How does a small protein grip a surface where greasy side chains lie among carboxylates that prefer to stay in water? This site on the acyl carrier protein of Phaeodactylum tricornutum poses that problem for a helical minibinder of 86 residues.

Target sequence: MKDNFTRLQSIVGKQLGIDPSKVKLESDFGRELGADSLDVVELVMAIEDEFEVNIEDQSASQIATVQDVLNYLERN

Starting binder: SPNWSPAERARRARDDLRDFRARLQNLLGLARRNAAEGPDLLDKVRRVLRELTDHFARRAVSPGVADEVRRLGAALWPKVQAVFAQ

Predicted complex (target, then binder):
Amino acid sequence: MKDNFTRLQSIVGKQLGIDPSKVKLESDFGRELGADSLDVVELVMAIEDEFEVNIEDQSASQIATVQDVLNYLERN
Amino acid sequence: SPNWSPAERARRARDDLRDFRARLQNLLGLARRNAAEGPDLLDKVRRVLRELTDHFARRAVSPGVADEVRRLGAALWPKVQAVFAQ
């Protein structure tokens, strides 16, 4: 079974068109991985589909890094 | 979840519609802030709006909620277009 981090690396790599292995816990989606604001909207939807969660707008606005997503998934 | 009580289903419906409305307003705000990028951004916003609408409609607890999601998404498009008409 893949852990949540490995699954998240795959989603981020697919959505942003980058090698999943370059996606680190501390990676900032905008500053480091080149995501614009619309890319982040699409990324959040892909995460919601993969993990079967709902990320409400206030929580989504606080997500900047891969670690932020993992922290959200562990709380919800 | 297929096992939600009626009260849980109603609460999920309200939360999903509230969340969807918030996502729509965020997308509209994004379009307003970046309108100077022109028709390429308009095309991307159109695609994202459709994807966002479909995402929420697929996950809706009932056909009625899915219909409302689609109505709200469709209503946003003219507002987005107006942003780029200036």
């Amino acid at each position: 079974m893949k852990d949540n981090f490995t699954r998240l690396q795959s989603i981020v790599g697919k959505q942003l068109g980058i090698d999943p292995s370059k996606v680190k816990l501390e990676s900032d989606f905008g500053r480091e991985l080149g995501a614009d604001s619309l890319d982040v909207v699409e990324l959040v939807m892909a995460i919601e589909d993969e993990f079967e969660v709902n990320i409400e707008d206030q929580s989504a606005s606080q997500i900047a890094t891969v670690q932020d997503v993992l922290n959200y998934l562990e709380r919800n | 979840s297929p096992n939600w009580s009626p009260a849980e289903r109603a609460r999920r419906a309200r939360d999903d519609l509230r969340d969807f409305r918030a996502r729509l307003q965020n997308l509209l705000g994004l379009a307003r802030r970046n309108a100077a990028e022109g028709p390429d951004l308009l095309d991307k916003v159109r695609r994202v709006l459709r994807e966002l609408t479909d995402h929420f409609a697929r996950r809706a607890v009932s056909p009625g909620v899915a219909d409302e999601v689609r109505r709200l998404g469709a209503a946003l498009w003219p507002k987005v277009q107006a942003v780029f008409a200036q």

Every structure and every effect on binding described here comes from computation, not measurement. Each step makes a replacement in the reference, the best binder so far.

Problem. What does Asp16Leu, in the binder's first helix, do to the starting design?

Solution. The variant ranks about the same. Asp16 only grazes target Asn54, and leucine finds no lasting partner. Binder Arg59 also loses its hydrogen bond to the backbone of target Glu48, at no evident cost. The starting design remains the reference.

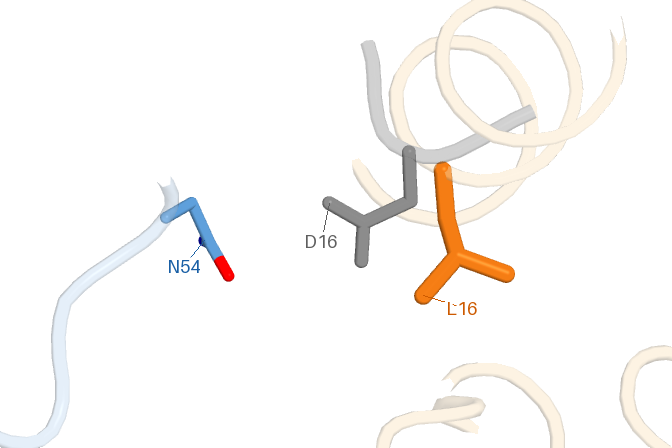
Asp16Leu beside target Asn54, with the old side chain in gray, the new one in orange and the target in blue. Only one of the repeated predictions is pictured each time, with dashes for its possible hydrogen bonds; the discussion ignores those that don't recur across predictions.

Problem. How does Arg47Lys, in the second helix, compare?

Solution. Computed binding is essentially unchanged, so Arg47 stays. Both side chains form a salt bridge with target Glu42, which suggests that either positive group serves here.

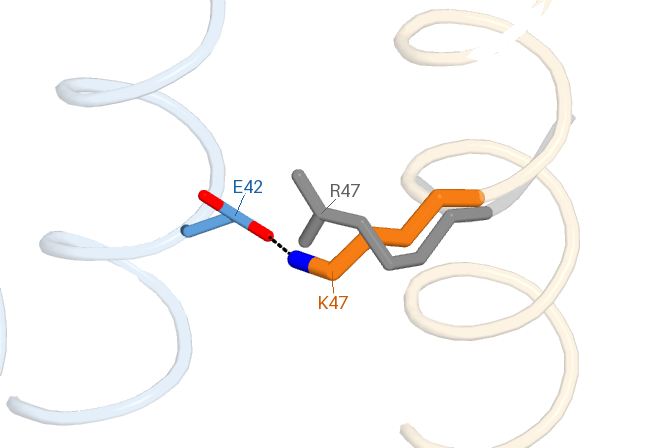
Arg47Lys with target Glu42.

Problem. What follows from Asn26Leu in the first helix?

Solution. There is no clear predicted gain or loss, and Asn26 is retained. Asparagine brushes target Asp57, while leucine brushes target Val41, probably too lightly for its hydrophobic surface to count.

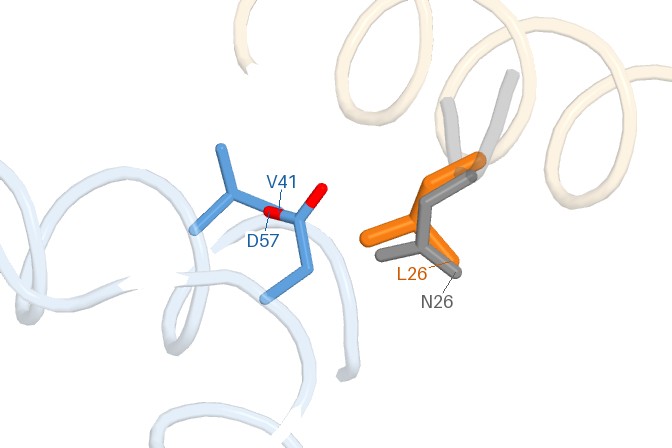
Asn26Leu with target Val41 and Asp57.

Problem. His55Val puts a small, branched side chain in the second helix. How does it rank?

Solution. It ranks far worse and is dropped. His55 rests against target Met45 and hydrogen-bonds to target Glu48 and Asp49, suiting both the greasy and the acidic parts of the site. With valine the binder cannot be placed reliably, perhaps because this side chain has neither the ring's reach nor its polar atoms.

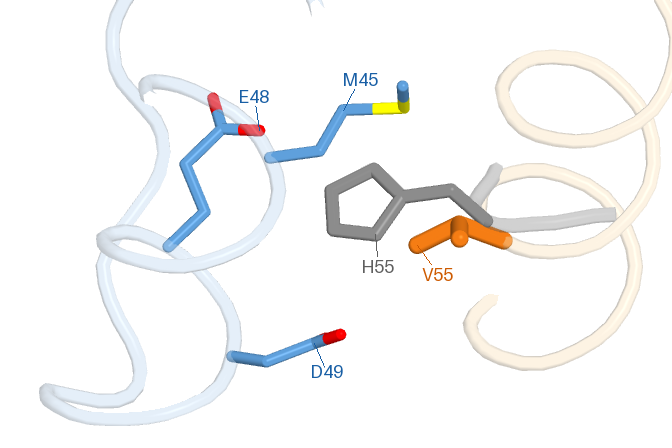
His55Val, with the variant laid onto the reference pose, near target Met45, Glu48 and Asp49.

Problem. Asp19Arg reverses a charge in the first helix. What is the effect?

Solution. The predicted gain is large, and this variant becomes the reference. Asp19 hardly reaches target Glu56, whereas arginine lies against both that residue and target Asn54. Neighbouring binder Arg18 also gains a salt bridge to target Glu56. A long, positive side chain plausibly suits this acidic loop better than a short, negative one.

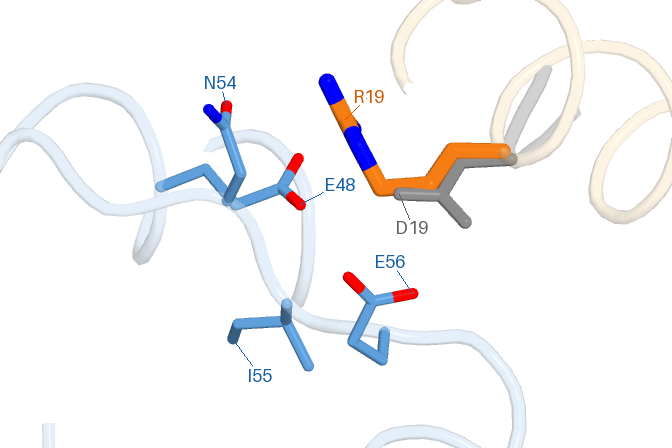
Asp19Arg with target Glu48, Asn54, Ile55 and Glu56.

Problem. What happens when Arg19Tyr puts an aromatic ring at the same position?

Solution. Computed binding goes down sharply. Tyrosine still lies against target Asn54 and Glu56, but binder Arg18 loses its salt bridge, and binder Arg23 loses its hydrogen bond to the backbone of target Ile55. Covering the loop is apparently not enough.

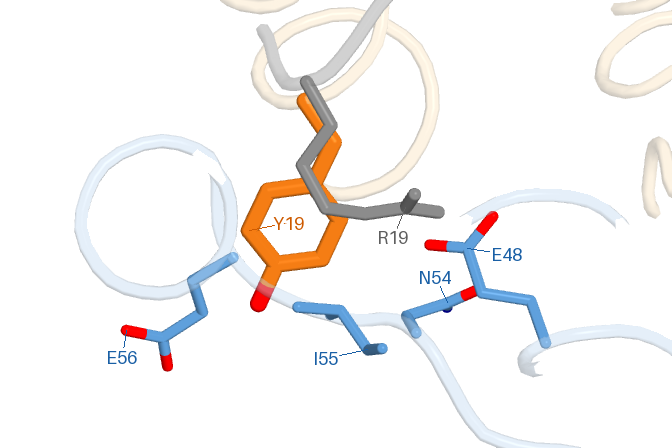
Arg19Tyr near target Glu48, Asn54, Ile55 and Glu56.

Problem. How does Arg19Met, with its flexible, neutral chain, fare?

Solution. It is far inferior by the score. Methionine keeps the contact with target Asn54 but not with Glu56. The salt bridge from binder Arg18 disappears, as does the contact between binder Ala22 and target Asp57. Flexibility and length do not seem to substitute for arginine's charged tip.

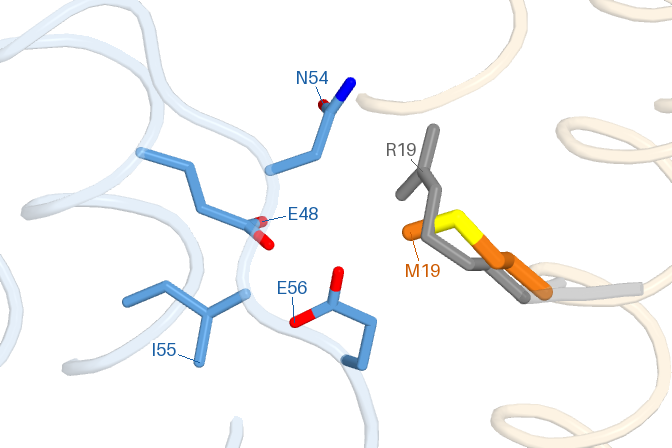
Arg19Met alongside target Glu48, Asn54, Ile55 and Glu56.

Problem. And where does Arg19Glu stand?

Solution. It brings a large predicted loss, so Arg19 is carried forward. In place of arginine's fit against the loop, there is no trustworthy bound arrangement to inspect. Repulsion from target Glu56 is a reasonable guess, and a preference for positive charge would explain why arginine outranks aspartate, tyrosine, methionine and glutamate alike.

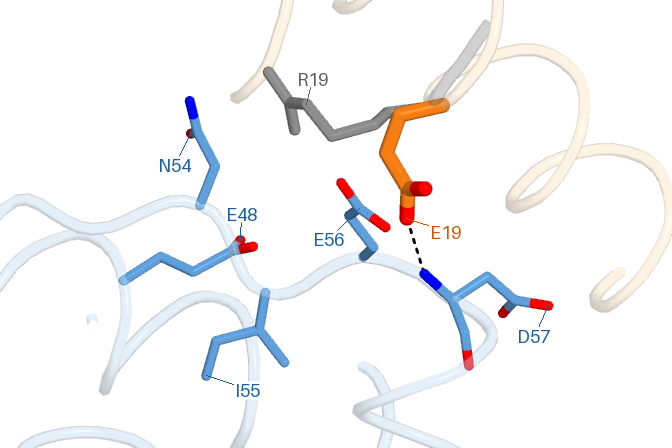
Arg19Glu with target Glu48, Asn54, Ile55, Glu56 and Asp57.

Problem. Lys44Arg exchanges one positive residue for another in the second helix. What results?

Solution. The variant ranks better and becomes the reference. Both residues form salt bridges with target Asp36 and Asp39 and lean on target Leu38, so the contacts alone do not explain the gain. Arginine's broad guanidinium group may meet the carboxylates with better geometry.

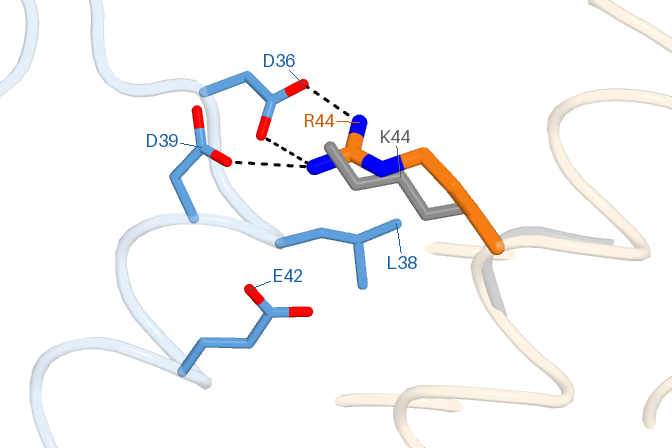
Lys44Arg among target Asp36, Leu38, Asp39 and Glu42.

Problem. What does His55Ile do in the second helix?

Solution. Computed binding goes down steeply, and His55 stays. As with valine, no dependable placement of the binder emerges. Both replacements are nonpolar and branch close to the backbone, so the cause could be their shape or their inability to hydrogen-bond to target Glu48 and Asp49 as histidine does.

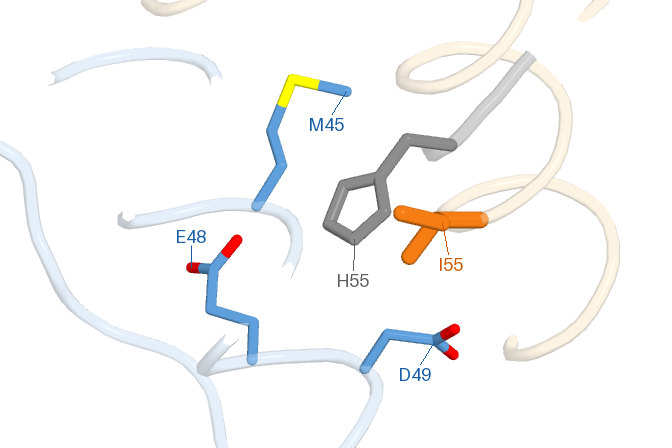
His55Ile with target Met45, Glu48 and Asp49.

Problem. How does Arg58Ile, about a turn farther along that helix, compare?

Solution. It is inferior by the score and is set aside. Arg58 forms a salt bridge with target Asp49, while the shorter, uncharged isoleucine makes no persistent contact. The missing ion pair is the likely cost.

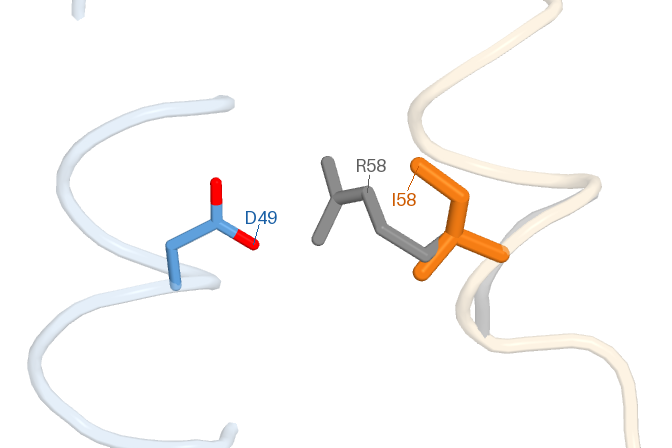
Arg58Ile with target Asp49.

Problem. Arg18Glu turns a positive residue of the first helix negative. What comes of it?

Solution. The ranking hardly moves, and the reference keeps Arg18. Glutamate gives up the salt bridge to target Glu56 and finds no other partner, and binder Arg19 also loses touch with that residue. These contacts therefore look dispensable, and the Arg18 bridge is unlikely to explain the earlier gain from Asp19Arg.

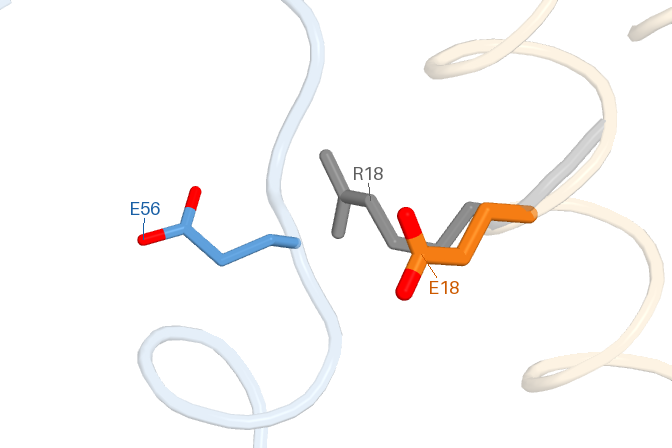
Arg18Glu with target Glu56.

Problem. What about the same reversal in the second helix, Arg58Glu?

Solution. This step ranks far worse, leaving Arg58 in place. The bridge to target Asp49 is gone, glutamate holds onto nothing, and binder Arg23 loses its hydrogen bond to the backbone of target Ile55. The loss exceeds that with isoleucine, as might be expected if repulsion replaces attraction.

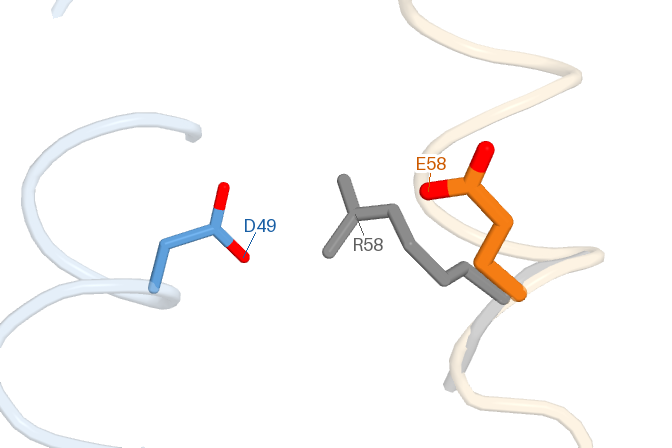
Arg58Glu with target Asp49.

Problem. Leu30Ile moves a side-chain branch in the first helix. How does the design respond?

Solution. Computed binding goes up, making this the new reference. Leucine sits against target Ser37, while isoleucine touches both Ser37 and Leu38. Binder Val45 now meets target Leu38 too, suggesting a closer hydrophobic fit around that residue.

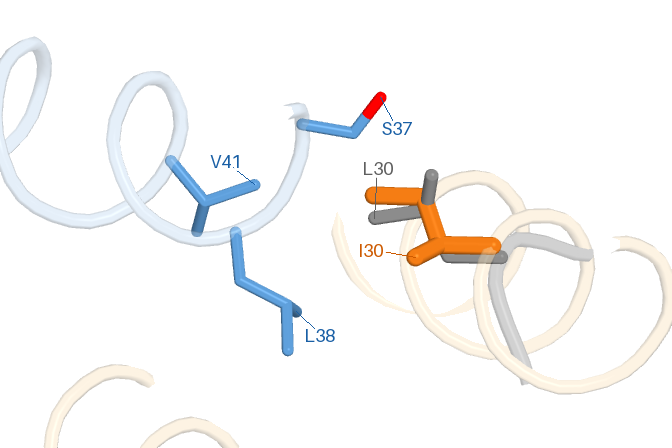
Leu30Ile with target Ser37, Leu38 and Val41.

Problem. What is the outcome of Glu51Lys in the second helix?

Solution. The two designs are about level by the score, and Glu51 is kept. Glutamate sits near the like charge of target Glu42, and lysine turns that encounter into a salt bridge. The contacts do not explain the flat result, though water may screen these charges.

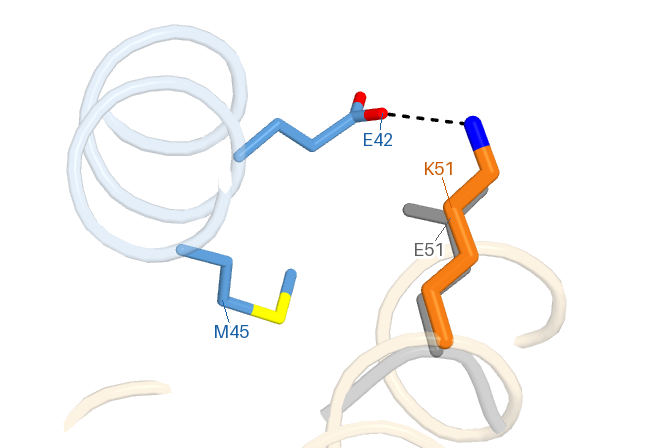
Glu51Lys with target Glu42 and Met45.

Problem. Arg59Trp brings a large ring system to the second helix. How does it fare?

Solution. A large predicted loss follows, so Arg59 remains. On the target, arginine hydrogen-bonds to Asn54 and to the backbones of Glu48 and Val53, lies along Glu48, and forms a salt bridge with Asp49. Tryptophan merely skims Asp49, presumably because a rigid, neutral ring cannot reproduce that polar network.

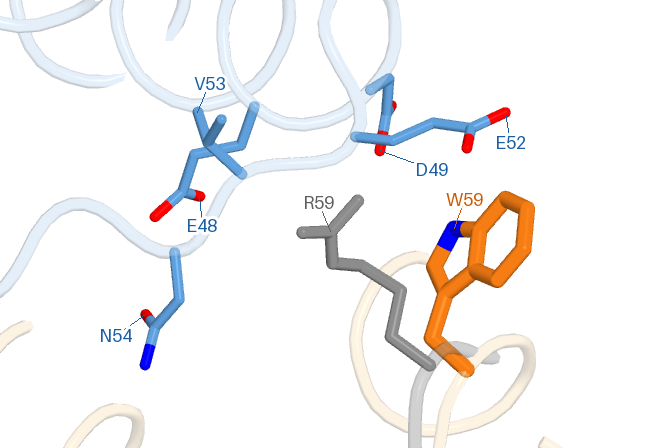
Arg59Trp with target Glu48, Asp49, Glu52, Val53 and Asn54.

Problem. What happens when Ile30Asn places an amide in the first helix?

Solution. The variant ranks far worse and is not adopted. Isoleucine's contacts with target Ser37 and Leu38 vanish, asparagine makes no stable ones, and the binder shifts on the target. Binder Val45 leaves target Leu38, and binder Arg18 loses its bridge to target Glu56. Together with the leucine result, this suggests that position 30 needs a nonpolar side chain, with shape refining the fit.

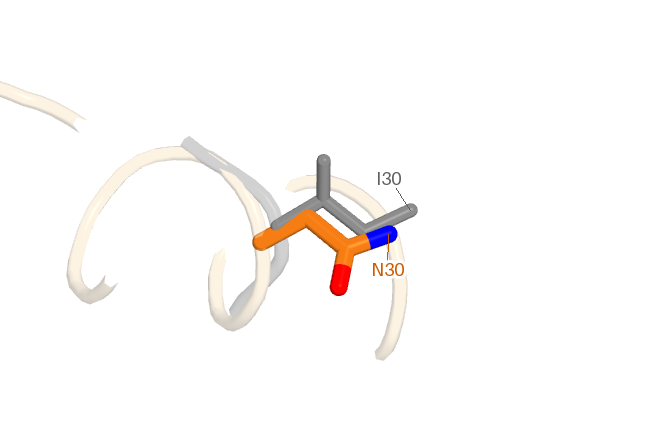
Ile30Asn, with the old binder laid onto the new pose and no target residue near enough to draw.

The best design overall is Asp19Arg + Leu30Ile + Lys44Arg, which is far superior to the start by the score.

Final binder: SPNWSPAERARRARDDLRRFRARLQNLLGIARRNAAEGPDLLDRVRRVLRELTDHFARRAVSPGVADEVRRLGAALWPKVQAVFAQ

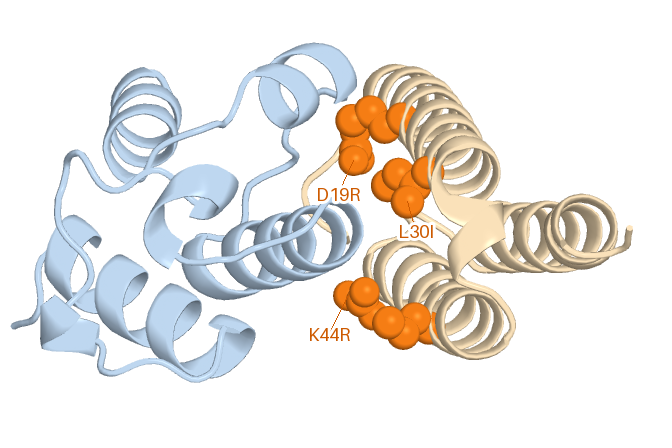
The whole final complex, with the target in pale blue, the binder in pale orange and the side chains of Asp19Arg + Leu30Ile + Lys44Arg as orange spheres.

For this target, the predictions favor a nonpolar patch flanked by well-placed positive side chains. Binder Ile30, Val45, Val48 and Leu52 together cover target Leu38, Val41 and Met45. Of these binder positions only 30 is varied, and isoleucine ranks best there. At binder position 55 the preference is for histidine, which combines packing on target Met45 with hydrogen bonds to nearby acids.

Arginine is favored at binder position 19 against the target's Asn54 and Glu56, at 44 against its Asp36 and Asp39, and at 58 and 59 around its Asp49. Binder Arg23 pairs with target Glu48, but its contribution is untested. A modelled salt bridge is no guarantee of a gain, since removing one at binder position 18 or adding one at 51 changes little, as does leucine at the fringe positions 16 and 26. The predictions argue against acidic residues, and the neutral ones tried, at binder positions 19 and 58, and against asparagine at 30, valine or isoleucine at 55, and tryptophan at 59.